# Substitutions in a nanobody against a fatty acid kinase subunit A-like protein

The target was the fatty acid kinase subunit A-like C-terminal domain-containing protein from Eubacteriales.

Target sequence: MNPSTEDMLNAIDQVNADTVFILPNNKNIILAANQAQMMVKDKKIVVIPTKTVPQGITAIINYVPDMSVEENEETMKQEITSVKTGQVTYAVRDTMIDDKEIKQGDYMGIGDKGILSVGSEVLEVAFQMVKEMMEDGLELISIYYGEEITEEMAGELKERIGKEFTACDIELQYGGQPIYYYIISAE

Starting nanobody: QVQLVESGGGSVQAGGSLRLSCAASGSNIIMLPAGWYRQAPGKQRELVAAISREGGADYADFVKGRFTISRDNAKNTVYLQMNSLKPEDTAVYYCKALILQLGIVWILLEYWGQGTQVTVSS

Modelled complex:
Amino acid sequence: MNPSTEDMLNAIDQVNADTVFILPNNKNIILAANQAQMMVKDKKIVVIPTKTVPQGITAIINYVPDMSVEENEETMKQEITSVKTGQVTYAVRDTMIDDKEIKQGDYMGIGDKGILSVGSEVLEVAFQMVKEMMEDGLELISIYYGEEITEEMAGELKERIGKEFTACDIELQYGGQPIYYYIISAE
Amino acid sequence: QVQLVESGGGSVQAGGSLRLSCAASGSNIIMLPAGWYRQAPGKQRELVAAISREGGADYADFVKGRFTISRDNAKNTVYLQMNSLKPEDTAVYYCKALILQLGIVWILLEYWGQGTQVTVSS
Repeated sequence: MNPSTEDMLNAIDQVNADTVFILPNNKNIILAANQAQMMVKDKKIVVIPTKTVPQGITAIINYVPDMSVEENEETMKQEITSVKTGQVTYAVRDTMIDDKEIKQGDYMGIGDKGILSVGSEVLEVAFQMVKEMMEDGLELISIYYGEEITEEMAGELKERIGKEFTACDIELQYGGQPIYYYIISAE
Repeated sequence: QVQLVESGGGSVQAGGSLRLSCAASGSNIIMLPAGWYRQAPGKQRELVAAISREGGADYADFVKGRFTISRDNAKNTVYLQMNSLKPEDTAVYYCKALILQLGIVWILLEYWGQGTQVTVSS
């Protein structure tokens, strides 16, 4: 059995409910979530194919308790498709990705379809990543800064993004996440 | 495992007050929207009051300012303060909450309490 599928089955077994929504929030384990759905017979498992944490947040915000399971499933699946996600992290070794040379110690801005920015300064990498994420019609940018980013550093990024994208609302929150200096969504 | 524990029901004379509580217990959980429903004998279950995680509250028309829903997010608890009770408020009251369970994946589910009897005598 796939380890991710086994972990998911164990989590599902611990819940006492007839219907369970599963939000993977990670594109790499959606297949395992679908496998778990097919294997569980004593509960109705609804997988919402969230590929990122910001998609997960959008899904739960759009859940309406008085709507049916099927209506909530359809709404959540539709609403997450409009969410773009970018993540800023650090390269632990020299490598080549998408025909870009990445050196150990570089920061990388990673979007939905691949690397969007690379550089030696986290603020510049995050800002360039956001520029590559943006399209006409997006209205909200949400910034979640990780445990290694100070409020002051995150505020500088917010200010710079706000000056460039004056039509967008910019939300800034402490996410506390390890590894990713920033997780940023646009929708 | 997650549980909803209701308390505060009972008998009271018309014009009296009761305070219902509903607490969610479990590790790594967040109580999201929550609310109170009631069901009198022979009637359909109906919404009494609902509250978002941020505190925005909605009330059924029959409440008419007599009930107040509130929440304590640190305790994962929602409350219903019922004042100026009338005999027609007699029902089993149920807590309902949407619970997010954090982990390697997020698990989202609705829970119902077992219900608590409220009886208002004239």

All structures and binding effects here were computed rather than measured, so experiments might tell a different story.

## Mutant 1: L100I/V105S

In the binder's CDR3, L100 rested on target I60, and V105 on target M8, I22 and P24. With both substitutions, the modelled complex seemed far more loosely bound. No reliable pose emerged. A polar serine may have suited that greasy patch poorly, but neither change was isolated. The starting design remained the incumbent.

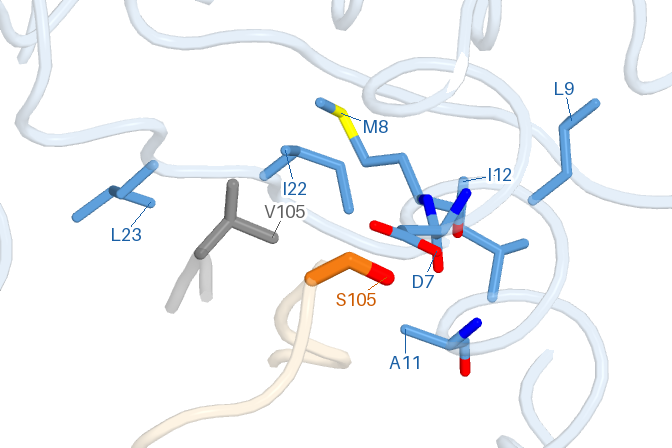
V105S laid onto the earlier pose, with the old side chain gray, the new one orange and target residues, including M8 and I22, blue. Throughout, dashed lines are the polar contacts of just the one model drawn; the text counts only contacts that most of the models share.

## Mutant 2: I107Y

CDR3 residue I107 sat against target A11 and V15. For I107Y, the model expected binding to rise. Tyrosine kept A11 and traded V15 for target strand residues V20 and I22, while neighbouring contacts shifted. Its ring plausibly bridged helix and strand better. This became the incumbent.

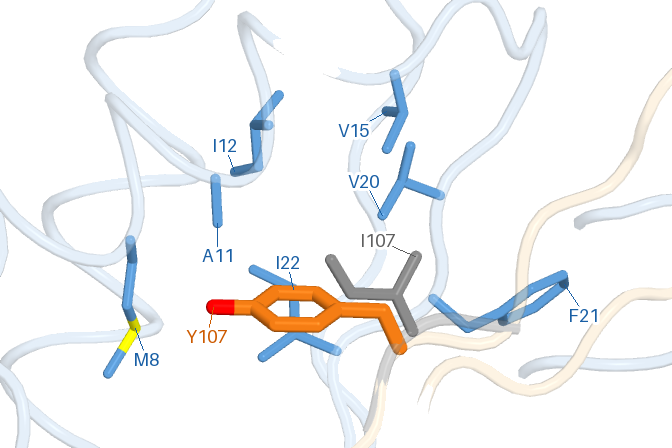
I107Y beside target A11, V15, V20 and I22.

## Mutant 3: P33H

P33, in CDR1, touched target P65. Against the incumbent, P33H roughly tied on predicted affinity and was not kept. Histidine met the same proline, apparently an adequate replacement, although binder L108 lost contact with target L23 and I60.

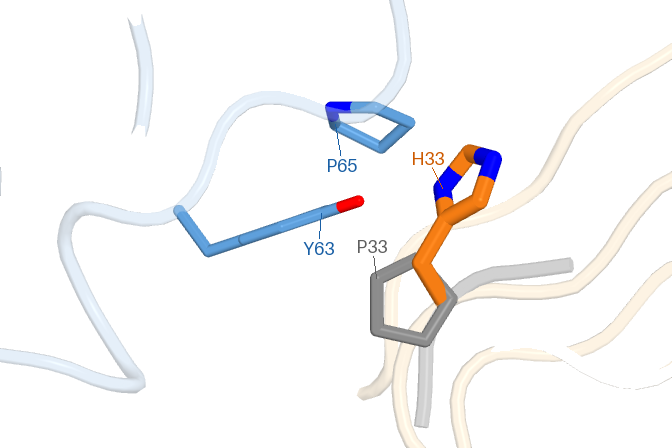
P33H beside target Y63 and P65.

## Mutant 4: W106N/L109I

In CDR3, W106 made a backbone hydrogen bond with target L23 and covered L23, N25, V53, G56, I57 and I60. Binder L109 touched target V15 and V20. The predicted effect was that binding got neither stronger nor weaker, so the incumbent stayed.

Asparagine lost the ring's packing but kept the backbone bond, isoleucine kept leucine's partners, and binder L108 shifted toward target Y63. The contacts did not explain why losing so much packing cost so little.

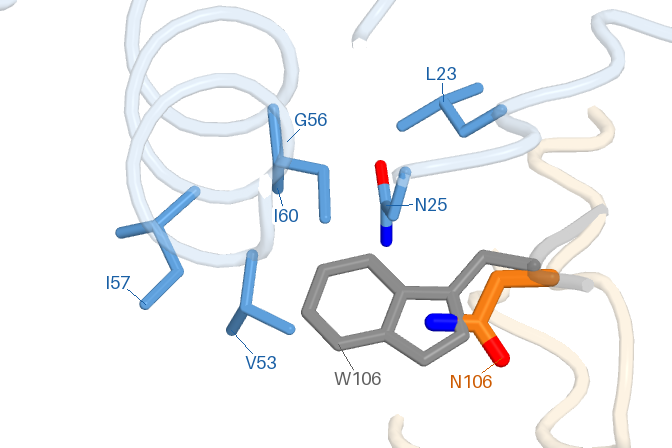
W106N among target L23, N25, V53, I57 and I60.

## Mutant 5: K96M

K96, at the base of CDR3, hydrogen-bonded to the backbone of target P65. With K96M, the modelled complex seemed more loosely bound, and lysine stayed. Methionine only grazed P65, and binder E110 lost its backbone bond to target T19 and its packing on F21. Losing the charge may also have mattered, since K96 had paired with target D66 in the starting design.

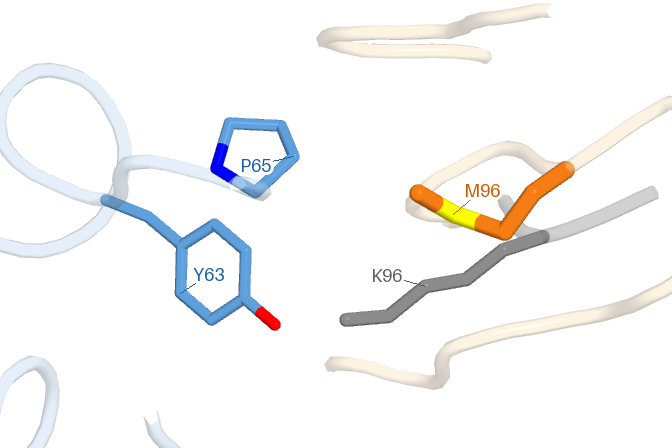
K96M near target Y63 and P65.

## Mutant 6: P33D/Y111H

Binder P33 lay on target P65, while Y111 in CDR3 touched target N16 and A17 and hydrogen-bonded to the N16 backbone. For this pair, the model expected binding to hold, and neither was adopted. Aspartate still met P65, and histidine kept the N16 bond, perhaps preserving enough of each role. Binder K96 lost its hydrogen bond without evident cost.

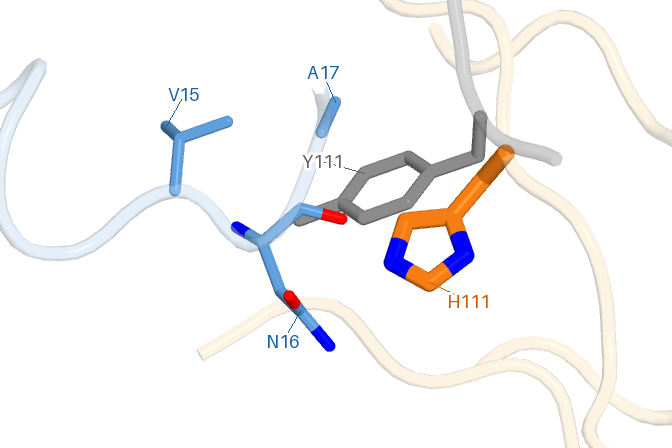
Y111H beside target V15, N16 and A17.

## Mutant 7: L108F

CDR3 residue L108 paired its backbone with target F21 and nestled against F21, L23 and I60. Against the incumbent, L108F lost heavily on predicted affinity and was dropped. The binder could not be placed with confidence. A rigid ring was probably too bulky for the space between the target's strand and helix.

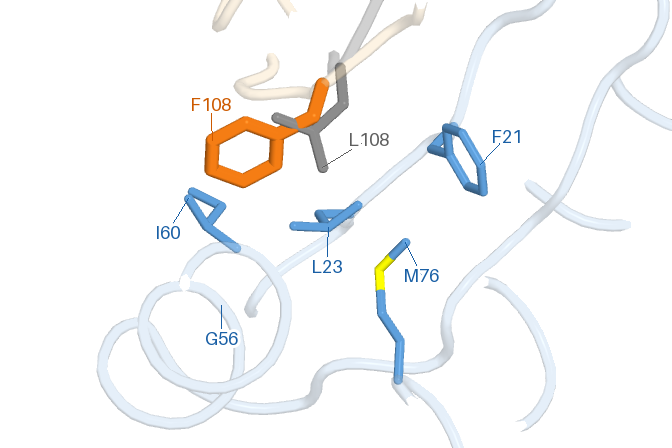
L108F laid onto the earlier pose, among target F21, L23 and I60.

## Mutant 8: Y107A/L109G

Binder Y107 contacted target A11, V20 and I22, and binder L109 contacted target V15 and V20. The computed effect of trimming both was that binding got neither stronger nor weaker, leaving the incumbent in place. The small residues only skimmed the target, but binder V105 regained target M8 and I22. That repacking may have offset the loss.

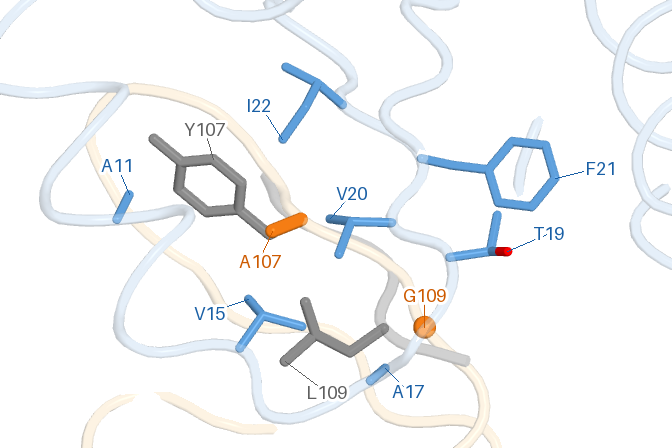
Y107A/L109G facing target A11, V15, V20 and I22.

## Mutant 9: E110W

E110 in CDR3 touched target T19, F21 and Y63, with a backbone bond to T19 and a hydrogen bond to Y63. With E110W, the modelled complex seemed more tightly bound, making this the incumbent.

Tryptophan gave up T19 and F21 but still bonded to Y63 and reached target P65, while binder L108 gained target Y63. Laying an aromatic ring on proline is often favorable, and may have outweighed the hydrogen bonds lost here and at binder K96 and Y111.

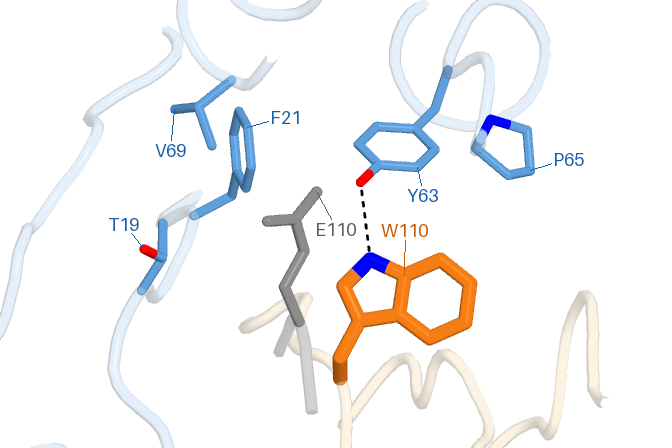
E110W among target T19, F21, Y63 and P65.

## Mutant 10: L108Y

Binder L108 now lay against target F21, I60 and Y63, with its backbone bond intact. For L108Y, the model expected binding to fall sharply, so leucine stayed. There was no dependable pose, but the similar result with phenylalanine suggested a site too cramped for aromatic rings.

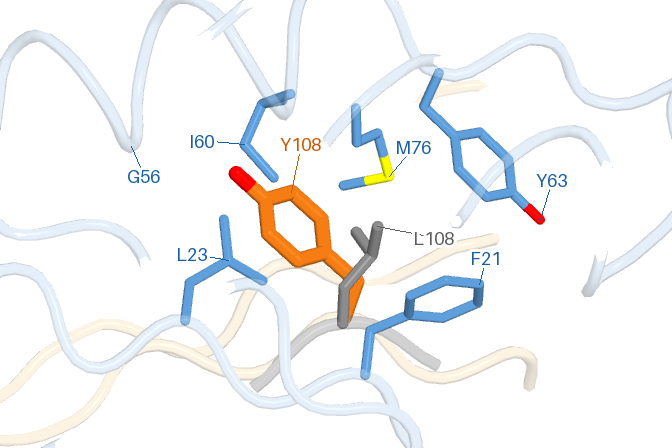
L108Y laid onto the earlier pose, among target F21, I60 and Y63.

## Mutant 11: V105P/Y107H

Binder V105 touched target P3, P24 and I29, and binder Y107 touched target A11, V20 and I22. Against the incumbent, this mutant lost badly on predicted affinity and was discarded. Its placement was uncertain. Proline might have distorted the backbone just before the stretch paired with the target's strand, though a polar histidine could also have hurt.

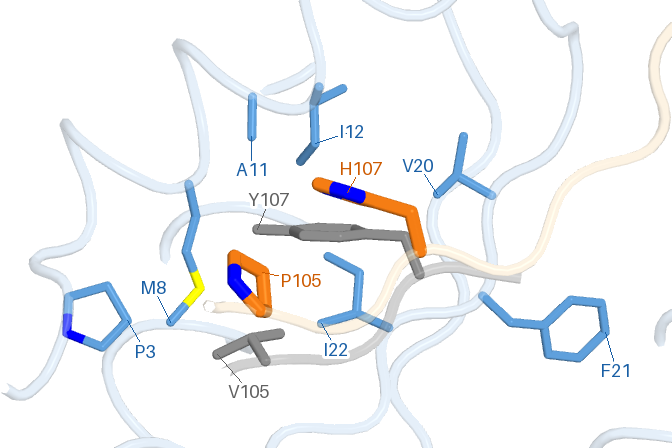
V105P/Y107H laid onto the earlier pose, near target P3, A11, V20 and I22.

## Mutant 12: I104L/W106L

In CDR3, I104 touched target P3, while W106 bonded to the target's L23 backbone and spread across its helix from V53 to I60. The predicted effect was that binding got much weaker, and the incumbent stood. No trustworthy pose was available to explain it. Since a mutant with asparagine at 106 had tied, losing the ring was not an obvious answer by itself.

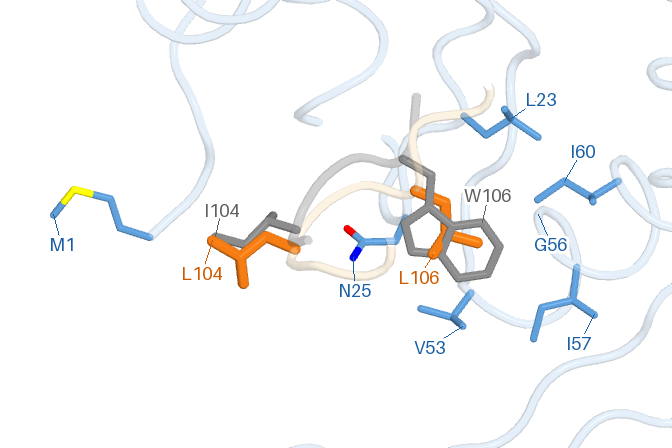
I104L/W106L with target M1, L23, V53, I57 and I60.

## Mutant 13: P33H/L109A

Binder P33 rested on target P65, and binder L109 on target V15, A17 and V20. With P33H/L109A, the modelled complex seemed more tightly bound, and both were carried forward.

Histidine kept P65, alanine made only glancing contact, and binder V105 gained target M8. Less bulk at 109 may have let this version of the loop settle. P33H alone had tied, but before E110W, so neither substitution could take sole credit.

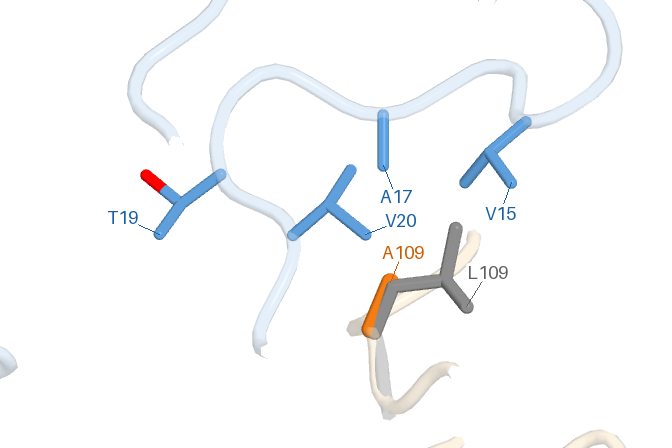
L109A facing target V15, A17, T19 and V20.

## Mutant 14: L100S

Binder L100 leaned on target I60. For L100S, the model expected binding to fall, and it was not kept. Serine still touched I60, but binder W106 lost target N25, V53 and G56, while binder I104 gained target D7, M8 and A11. Leucine had possibly been bracing the loop.

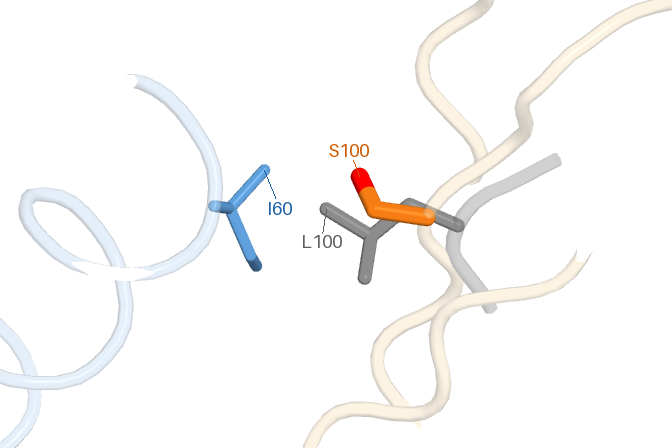
L100S beside target I60.

## Mutant 15: W106L/W110M

Binder W106 spanned target L23, N25 and the helix from V53 to I60, while binder W110 engaged target Y63 and P65. Against the incumbent, the pair lost by a wide margin on predicted affinity and was dropped. Leucine retained only the L23 backbone bond, and methionine lost P65 and the Y63 hydrogen bond. Stripping both patches at once was probably too costly.

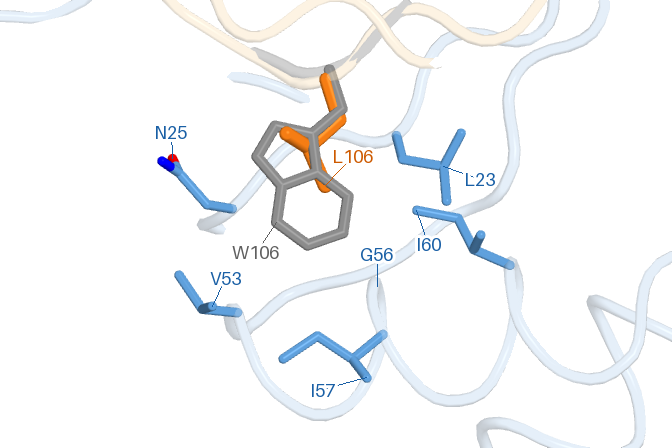
W106L among target L23, N25, V53, I57 and I60.

## Mutant 16: L108M

Binder L108 still sat among target F21, I60 and Y63. The predicted effect of L108M was that binding got neither stronger nor weaker, so leucine stayed. Methionine kept those partners and the F21 backbone bond, presumably because a flexible chain could fit where rings could not.

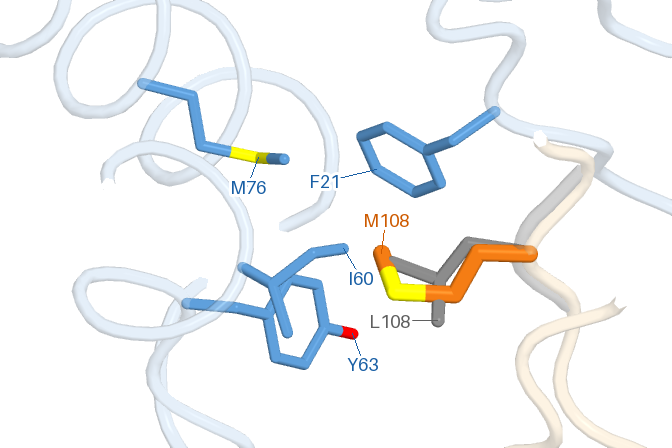
L108M among target F21, I60, Y63 and M76.

## The final design and what the predictions favored

The best design was mutant 13, carrying P33H/I107Y/L109A/E110W. It was predicted to bind far better than the start, with a confidently modelled interface.

Final sequence: QVQLVESGGGSVQAGGSLRLSCAASGSNIIMLHAGWYRQAPGKQRELVAAISREGGADYADFVKGRFTISRDNAKNTVYLQMNSLKPEDTAVYYCKALILQLGIVWYLAWYWGQGTQVTVSS

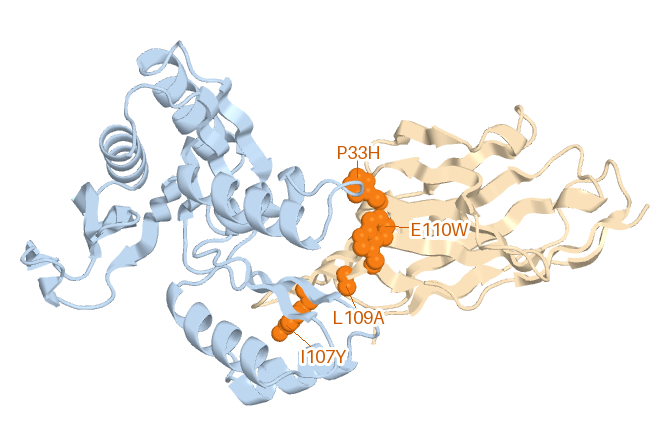
The final complex, with the target pale blue, the binder pale orange and side chains that differ from the start as orange spheres.

The predictions favored a largely hydrophobic CDR3 whose backbone, at 106 and 108, paired with target L23 and F21. Aromatic residues helped at binder 107, against target A11, V20 and I22, and at binder 110, against target Y63 and P65. Binder 108 instead needed a flexible, nonaromatic side chain, leucine or methionine. Positions 33 and 109 were permissive, with histidine and alanine the best pairing seen.

The clearest things to avoid in the binder were rings at 108, serine at 100 and methionine in place of K96. Keeping V105 and W106 also looked prudent, on weaker evidence: serine or proline at 105 and leucine at 106 were tried only alongside other substitutions, and a mutant with asparagine at 106 held its ground.